Side-chain substitutions in a minibinder against a TetR-type protein

The target was an HTH tetR-type domain-containing protein from Neomicrococcus aestuarii, with the sequence: MFWFLYAGGMPKVTEEHKADMRLRIQQAAFACVARKGFSSVSMADIIAEAGLSAGAVYLYYKNKEALVVDVGRAVLDIKLAVIGSSSQQTPVPPPSEVIPALFRELLSSGYYPNMAVQVWGEAIHNETLKSLASSIFTELGDYLVNYYRRYLSSERGLDGDTAEARALSIVPATIGMIQGMPLSVALQGRESVDHYISSVQDVLKLMEAR

The starting design was a 72-residue minibinder: GRLSAADYEEAMKKAREHQKKLDARDGLSDEERVREYLKFADELYEYFKKNKGPETGRKAKQLIIQFQFALF

Folding the sequences together gives this model.
């Protein structure tokens, strides 16, 4: 038994096994959250859903918060790439194109927004989740400031200091618009999202006209 | 690592096609919709495993599952 792991085991095979186990546990956690809500999910629920021993699951995740931290960090860079690439186009597309496109890309991937809304609610009283959410929105804000600064200077003719100041002024509201999409879907249903996106686009167009 | 840009785009194309099929089905509960996504994630794994190997299959499945944990 032991010699198989030491004599024939390769680091890559072990790493592939670990990656498979993490993914199995993440999949189980997602299923549990969808069924009973993040606050009500226990590690026992995740263990049972994964079909693994408690020891096996705890080897990878101490608690559900650690799982959310692991996964939430991993997906962030993917989503920020849309904003980053938009800031580098010639011409720089306006916010009324970029922000709705981010929403549509996310929704078309099968995104389940109830997870985000529930984690945000827990973050009010959970320092691990609060720290994660804070870091995610800070990094999103930095990407948006860079995007708006580029748009305002390249397409609207503002000088660098004026573009920076205006970008800093606009970004908190844009973050609010981005946060509002998962809330709209979670509270009003997936059918509400086209109206939400259209409303965001109309507001951004009014901003751009000024 | 991550999926190549080409494999990412192929995975996202398949995800969009799957989402269109789900949206055409009236009356799905949230739990039923999640179950269909989990089945799709397994199908995506097998597709990429067959065409690009097990590591690419795992990464494609990982993308779909982890997208469900997006916090914005």
């Amino acid at each position: 038994m032991f010699w198989f792991l030491y004599a024939g085991g390769m680091p890559k095979v072990t790493e592939e096994h670990k990656a498979d186990m993490r993914l199995r546990i993440q999949q189980a956690a997602f299923a549990c959250v969808a069924r009973k809500g993040f606050s009500s999910v226990s590690m026992a629920d995740i263990i049972a859903e994964a079909g693994l021993s408690a020891g096996a699951v705890y080897l990878y995740y101490k608690n559900k918060e650690a799982l959310v931290v692991d996964v939430g960090r991993a997906v962030l860079d993917i989503k920020l790439a849309v904003i980053g690439s938009s800031s580098q186009q010639t011409p720089v597309p306006p916010p009324s194109e970029v922000i709705p496109a981010l929403f549509r890309e996310l929704l078309s991937s099968g995104y389940y927004p109830n997870m985000a809304v529930q984690v945000w609610g827990e973050a009010i009283h959970n320092e691990t989740l609060k720290s994660l959410a804070s870091s995610i929105f800070t990094e999103l804000g930095d990407y948006l400031v860079n995007y708006y600064r580029r748009y305002l200077s390249s397409e609207r003719g503002l000088d660098g200091d004026t573009a920076e100041a205006r970008a800093l002024s606009i970004v908190p509201a844009t973050i609010g618009m981005i946060q509002g999409m998962p809330l709209s879907v979670a509270l009003q249903g997936r059918e509400s999202v086209d109206h939400y996106i259209s409303s965001v686009q109309d507001v951004l167009k009014l901003m751009e006209a000024r | 690592g991550r999926l190549s840009a080409a494999d990412y785009e192929e995975a996202m194309k398949k995800a969009r096609e799957h989402q269109k099929k789900l949206d055409a089905r009236d009356g799905l509960s949230d739990e039923e919709r999640v179950r269909e996504y989990l089945k799709f994630a397994d199908e995506l794994y097998e597709y990429f495993k067959k065409n690009k190997g097990p590591e690419t299959g795992r990464k494609a499945k990982q993308l779909i599952i982890q997208f469900q944990f997006a916090l914005f």

The site was mostly helical. The binder's second and third helices lay against target L23, Q26, Q27 and F30, while its C-terminal residues reached a hydrophobic region including target L67, V71, M115, V119 and I136. Alongside ran the target loop from S109 to Y112, offering backbone groups and aromatic rings. All structures and outcomes were computed rather than measured, each effect being judged by comparing how a structure prediction model rated the interfaces. Each mutant was built on, and compared with, the current lead, initially the starting design.

The first mutant combined Q to K at position 68 with L to F at position 71, and predicted binding was reduced. In the third helix, K68 kept the glutamine's hydrogen bond to the backbone of target G110 but lost that to Y112. In the binder's tail, F71 exchanged the leucine's contacts with target L132 and I136 for V68 and M115, and the neighbouring F72 left target L76, K79 and L140. Either substitution could have been responsible.

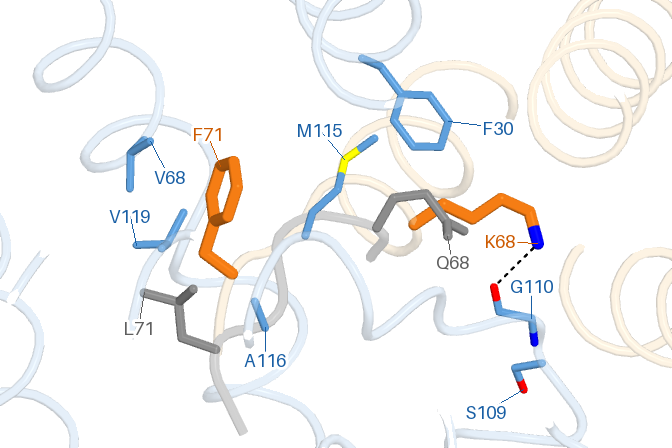
L to F at position 71 and Q to K at position 68 near target F30, G110, M115 and V119, with old side chains in gray, new ones in orange and target residues in blue. The close-ups each come from a single predicted structure, whose polar contacts are dashed; the description keeps to bonds found in a majority of the models.

Substituting F to Q at position 69 made the modelled interaction much weaker. From the end of the third helix, the phenylalanine had rested against target Q26, F30, L67, V71 and M115. The mutant could not be placed reliably, but a polar amide was probably a poor replacement for a ring in this largely nonpolar pocket.

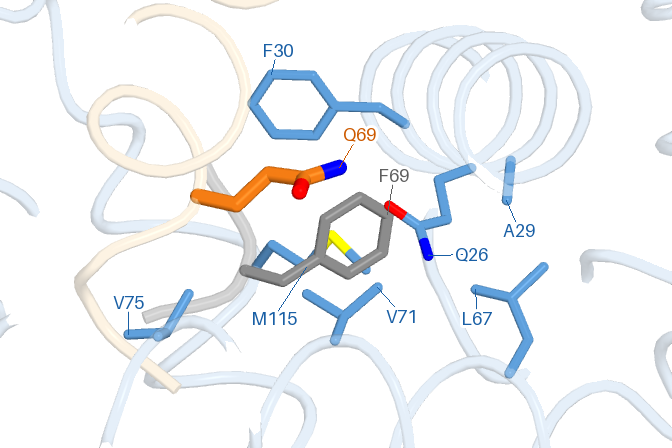
F to Q at position 69 among target Q26, F30, L67, V71 and M115.

With F to K at position 69 and L to V at position 71, predicted affinity fell sharply, and no dependable binding arrangement emerged. Lysine would bring a charge into the same pocket, while the shorter valine might not reach the leucine's partners, target A116, V119, L132 and I136. The two effects were not separated.

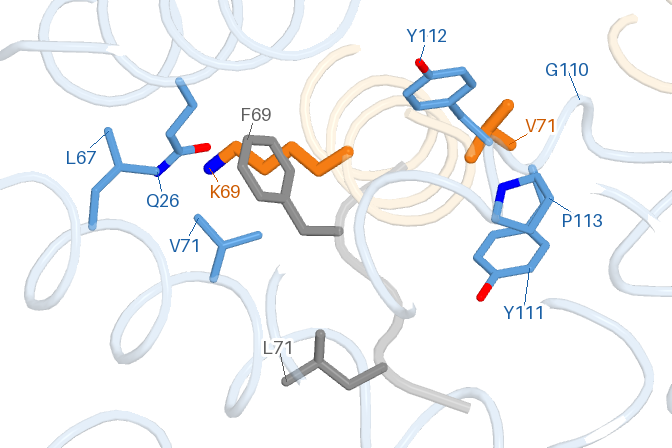
L to V at position 71 and F to K at position 69, overlaid on the earlier design's pose, with target Q26, L67, V71 and Y111.

A mutant carrying A to Y at position 70 and F to W at position 72 came out behind in the prediction. Binder Y70 reached target K79, L106, P113, M181 and P182, but lost the alanine's packing and backbone hydrogen bond with Y111. Binder W72 retained target I136 and F137 and added W120 and A133, while giving up L76, L140 and I178. The added bulk appeared to rearrange the tail without improving its fit.

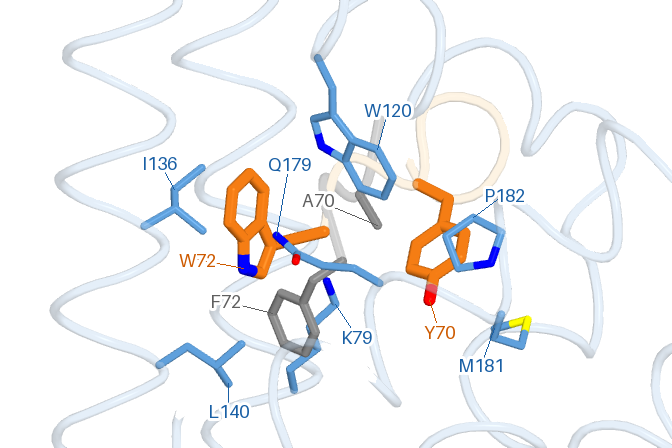
F to W at position 72 and A to Y at position 70, with target K79, W120, I136 and P182.

Predicted binding was essentially unchanged by Q to A at position 19. Both side chains touched target S108 from the first helix, suggesting that the amide added little. The substitution was not retained.

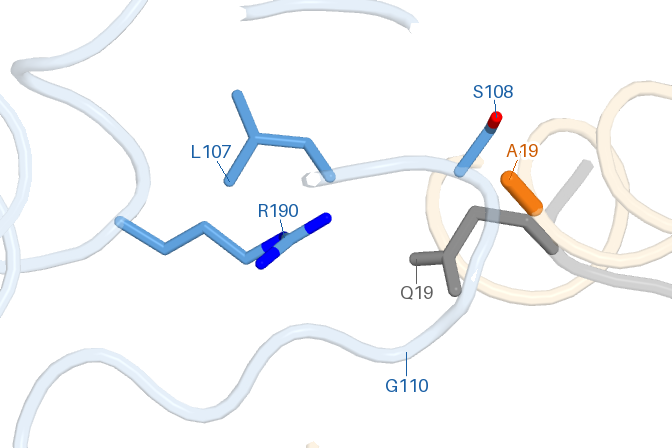
Q to A at position 19 beside target L107, S108 and R190.

Pairing A to L at position 15 with F to H at position 69 gave a mutant that ranked far lower. Binder A15 had only grazed target S108 and S109, and the new complex was too uncertain to interpret. A smaller, more polar ring may have suited the pocket around position 69 poorly, although an effect of the leucine could not be excluded.

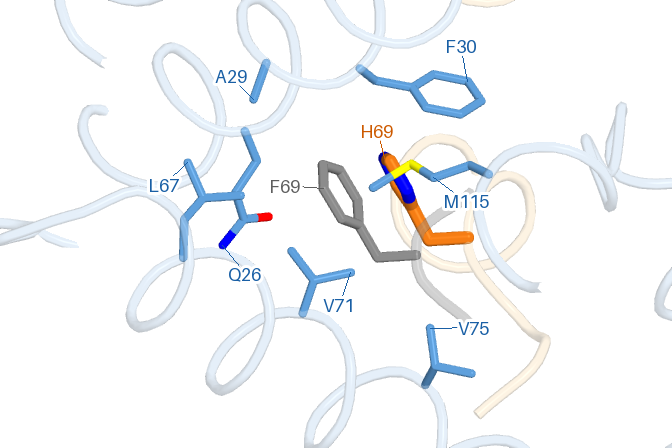
F to H at position 69, surrounded by target F30, L67, V71 and M115.

The substitutions L to F at position 38 and K to L at position 61 greatly reduced predicted binding. Binder L38, in the second helix, had lain against target Q27 and F30, while binder K61 had touched target L23 and hydrogen-bonded to Q27. Leucine cannot form that bond and phenylalanine needs more room, but without a trustworthy model of the mutant both explanations remained conjecture.

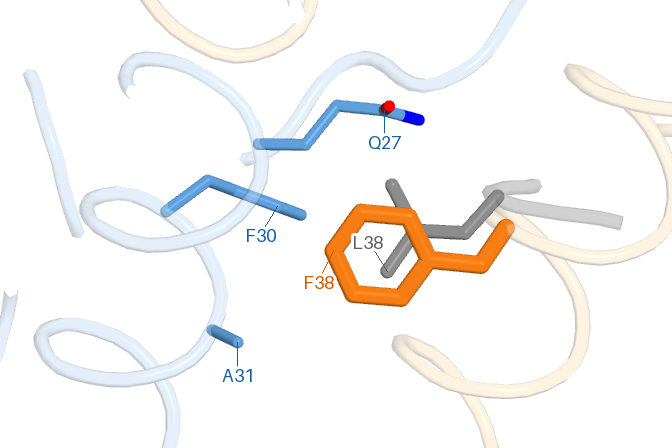
L to F at position 38 next to target Q27, F30 and A31.

With Q to M at position 68, predicted affinity rose, and the mutant became the current lead. Methionine kept the contact with target F30 while giving up the glutamine's hydrogen bonds to the backbone of G110 and Y112. Elsewhere, binder Q66 lost its hydrogen bond to target Q26 and met A74. A flexible nonpolar side chain beside the F30 ring may have been worth more than the lost bonds, since polar groups must shed water to bind.

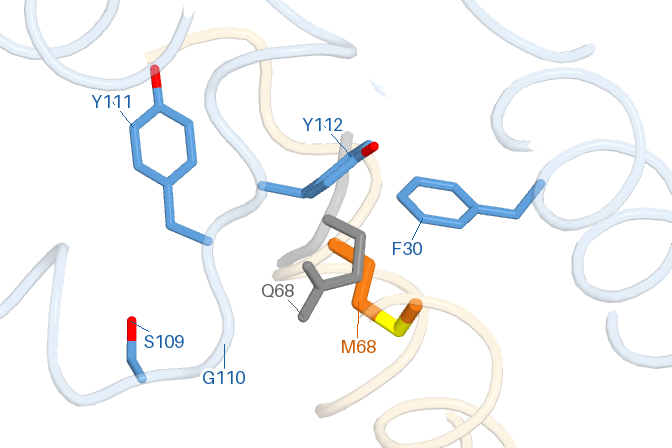
Q to M at position 68, with target F30 and the loop from S109 to Y112.

The next mutant, R to F at position 33 with F to W at position 69, came out ahead in the prediction. Binder R33 had sat near the like-charged target R190, whereas F33 lay against G110, Y112 and R190 without that repulsion. Binder W69 kept the pocket's hydrophobic contacts, added target A29 and V68, and donated a hydrogen bond to the backbone of Q26. Either change could have helped, and both were carried forward.

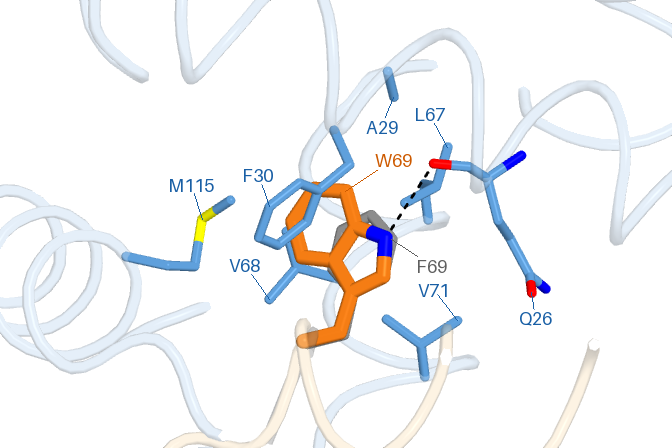
F to W at position 69 among target Q26, A29, F30, V68 and M115.

Introducing A to I at position 41 and L to P at position 71 weakened the modelled interaction considerably. Binder I41 reached target Q27, where alanine had made no consistent contact. Binder P71 preserved the backbone hydrogen bond to target W120 but lost V119 and L132. The compact, rigid proline plausibly left this hydrophobic patch underfilled, though it was not tested alone.

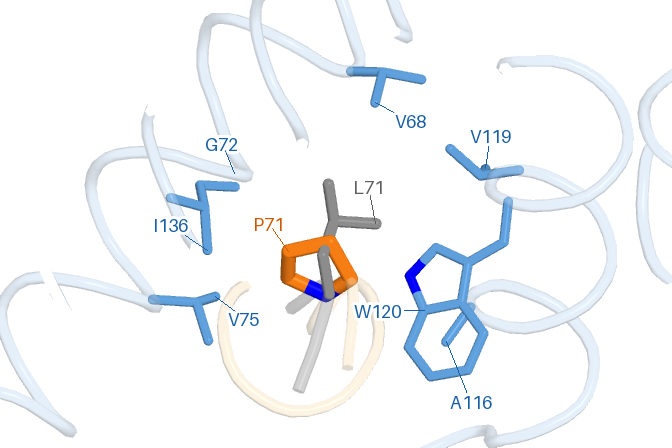
L to P at position 71 near target G72, V119, W120 and I136.

Predicted affinity dropped steeply with E to Q at position 55 and F to P at position 67. The glutamine removed a like-charge pairing with target E16. The proline kept target I78 but traded the phenylalanine's contacts with V75 and K79 for A74 and S109. Proline lacks a backbone amide hydrogen and may have disturbed the third helix, outweighing any electrostatic relief.

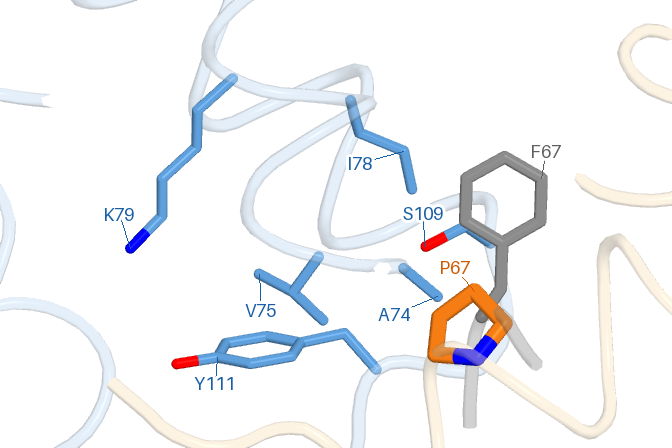
F to P at position 67, with target A74, V75, I78, K79 and S109.

The reversion W to F at position 69 ranked lower than the current lead. The hydrogen bond to the backbone of target Q26 disappeared, together with the contacts to A29 and V68. Because binder F33 remained, this comparison isolated a predicted benefit of tryptophan, probably arising from its larger ring and its hydrogen-bond donor.

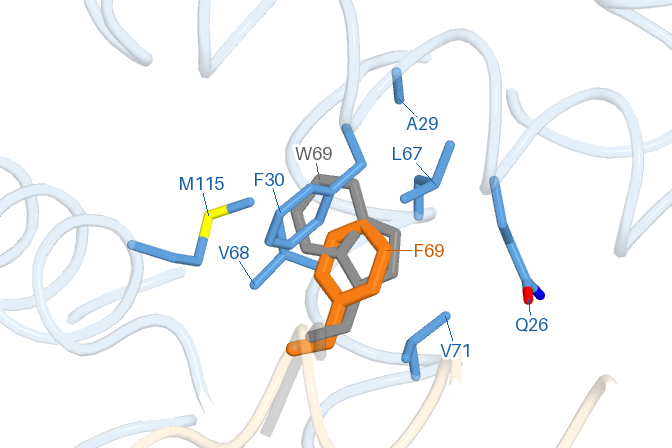
W to F at position 69 beside target Q26, A29, F30 and V68.

Reverting both M to Q at position 68 and W to F at position 69 left the mutant far behind in the prediction. Binder M68 had rested on target F30 and G110, whereas glutamine only brushed the target loop, and binder F69 again lacked the tryptophan's extra contacts. The larger loss than with the single reversion supported a separate contribution from methionine.

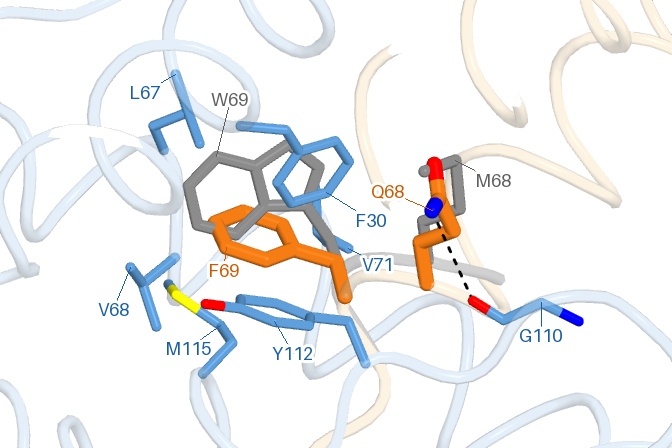
W to F at position 69 and M to Q at position 68, with target F30, V68, G110 and M115.

A mutant with V to F at position 34 and Q to F at position 62 showed much reduced predicted binding. Binder V34 had contacted target F30, A34 and Y112, while its replacement met F30 and A31. Binder F62 kept target L23 and added A19. One or both rings may have been too large for the closely apposed helices.

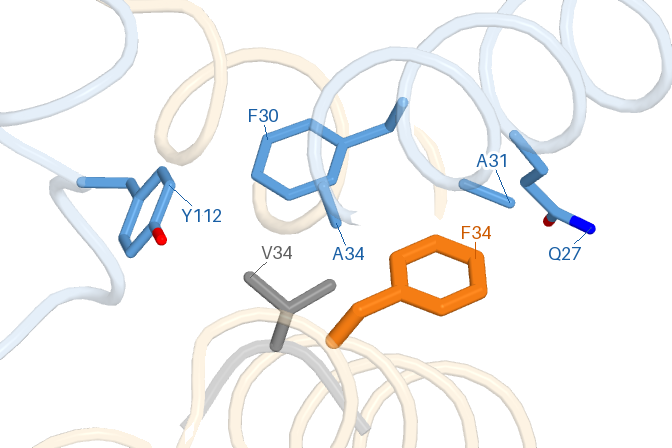
V to F at position 34 near target F30, A31, A34 and Y112.

The modelled interaction became far weaker after Q to I at position 62 and I to Q at position 65. Both positions still touched target L23, and binder Q65 kept target Q27 while losing Q26. Removing the isoleucine's nonpolar surface at position 65 may have mattered, but these modest local changes did not explain the size of the loss.

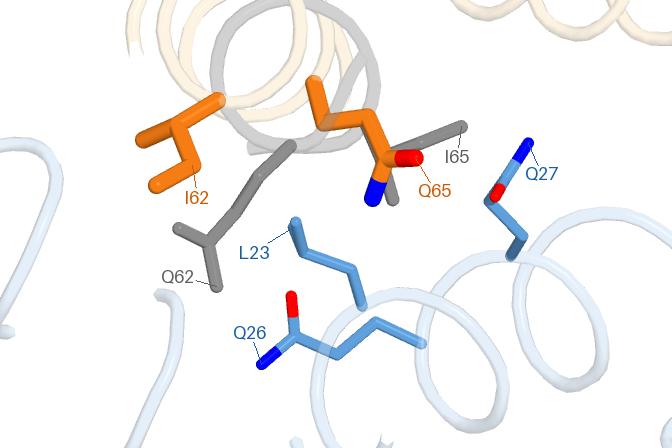
I to Q at position 65 and Q to I at position 62 against target L23, Q26 and Q27.

Combining F to R at position 33 with F to I at position 67 lowered predicted affinity. Arginine gave up the ring's contacts with target G110 and Y112 and restored a positive charge near R190. Binder position 67 switched from target V75, I78 and K79 to S109 and Y111. This mutant alone could not show which change was costly.

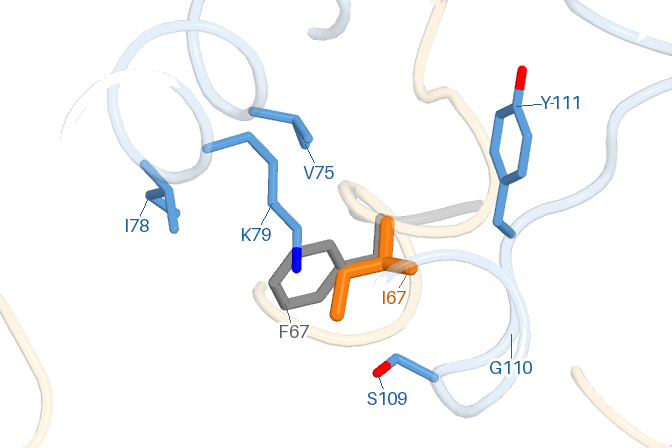
F to I at position 67, with target V75, I78, K79, S109 and Y111.

When L to N at position 38 accompanied F to I at position 67, predicted binding improved, and both substitutions entered the current lead. Binder L38 had by then touched only target A31, whereas N38 lay against Q27 and formed backbone-mediated hydrogen bonds with it. Binder I67 again left the target helix for the loop, meeting S109, G110 and Y111. Neither could be credited alone, but isoleucine was compatible with a gain, which suggested that arginine had contributed to the preceding loss.

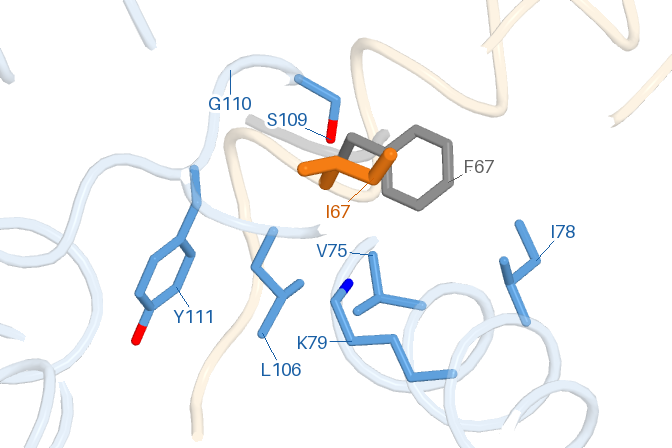
F to I at position 67 alongside target V75, I78, S109, G110 and Y111.

The substitution D to Y at position 30 ranked lower. In the second helix, aspartate had hydrogen-bonded to target Y112 and N114. Tyrosine touched both, as well as F30 and A34, but formed neither bond, so the broader contact apparently failed to compensate for the polar interactions.

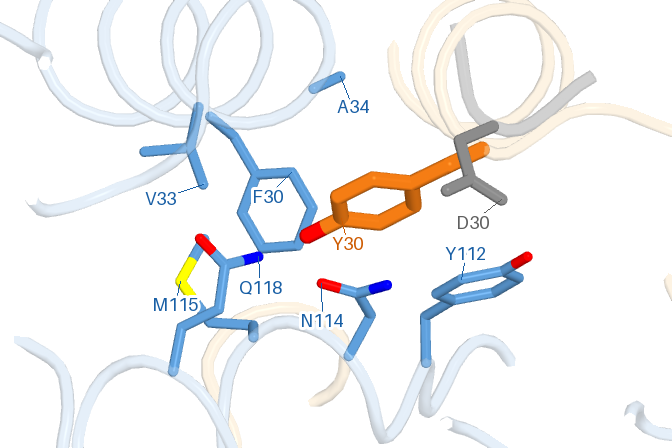
D to Y at position 30 near target F30, A34, Y112 and N114.

The best design overall therefore carried R to F at position 33, L to N at position 38, F to I at position 67, Q to M at position 68 and F to W at position 69. It ranked far above the starting design, with a confidently predicted interface, and had the sequence: GRLSAADYEEAMKKAREHQKKLDARDGLSDEEFVREYNKFADELYEYFKKNKGPETGRKAKQLIIQIMWALF

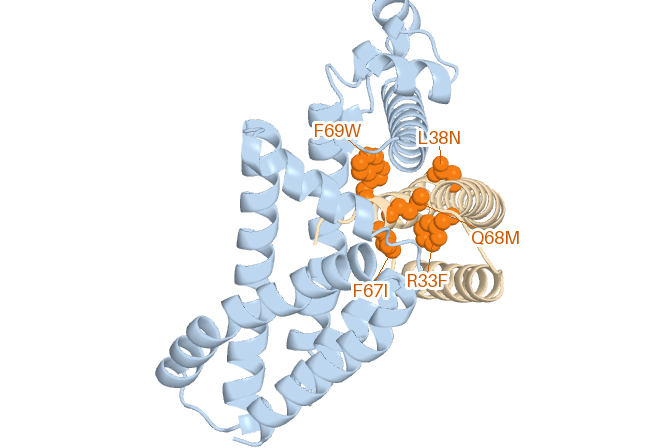
The whole final complex, with the target in pale blue, the binder in pale orange and side chains that differ from the start as orange spheres.

Taken together, the predictions favoured a hydrophobic anchor at the end of the binder's third helix. The clearest preferences were tryptophan at position 69, occupying the pocket around target F30, L67, V71 and M115 while bonding to the Q26 backbone, and methionine at position 68 against target F30. In the binder's tail, A70, L71 and F72 were preferred to every combination tried, and D30 was preferred to tyrosine as a partner for target Y112 and N114. Less directly, paired substitutions supported an uncharged ring at binder position 33 near target R190, asparagine at 38 facing target Q27, and aliphatic side chains at 34, 65 and 67. The predictions disfavoured mutants with a polar or charged residue at binder position 69, proline at 67 or 71, or larger rings at 70 and 72 or at 34 and 62, although most of those changes were tested only in pairs.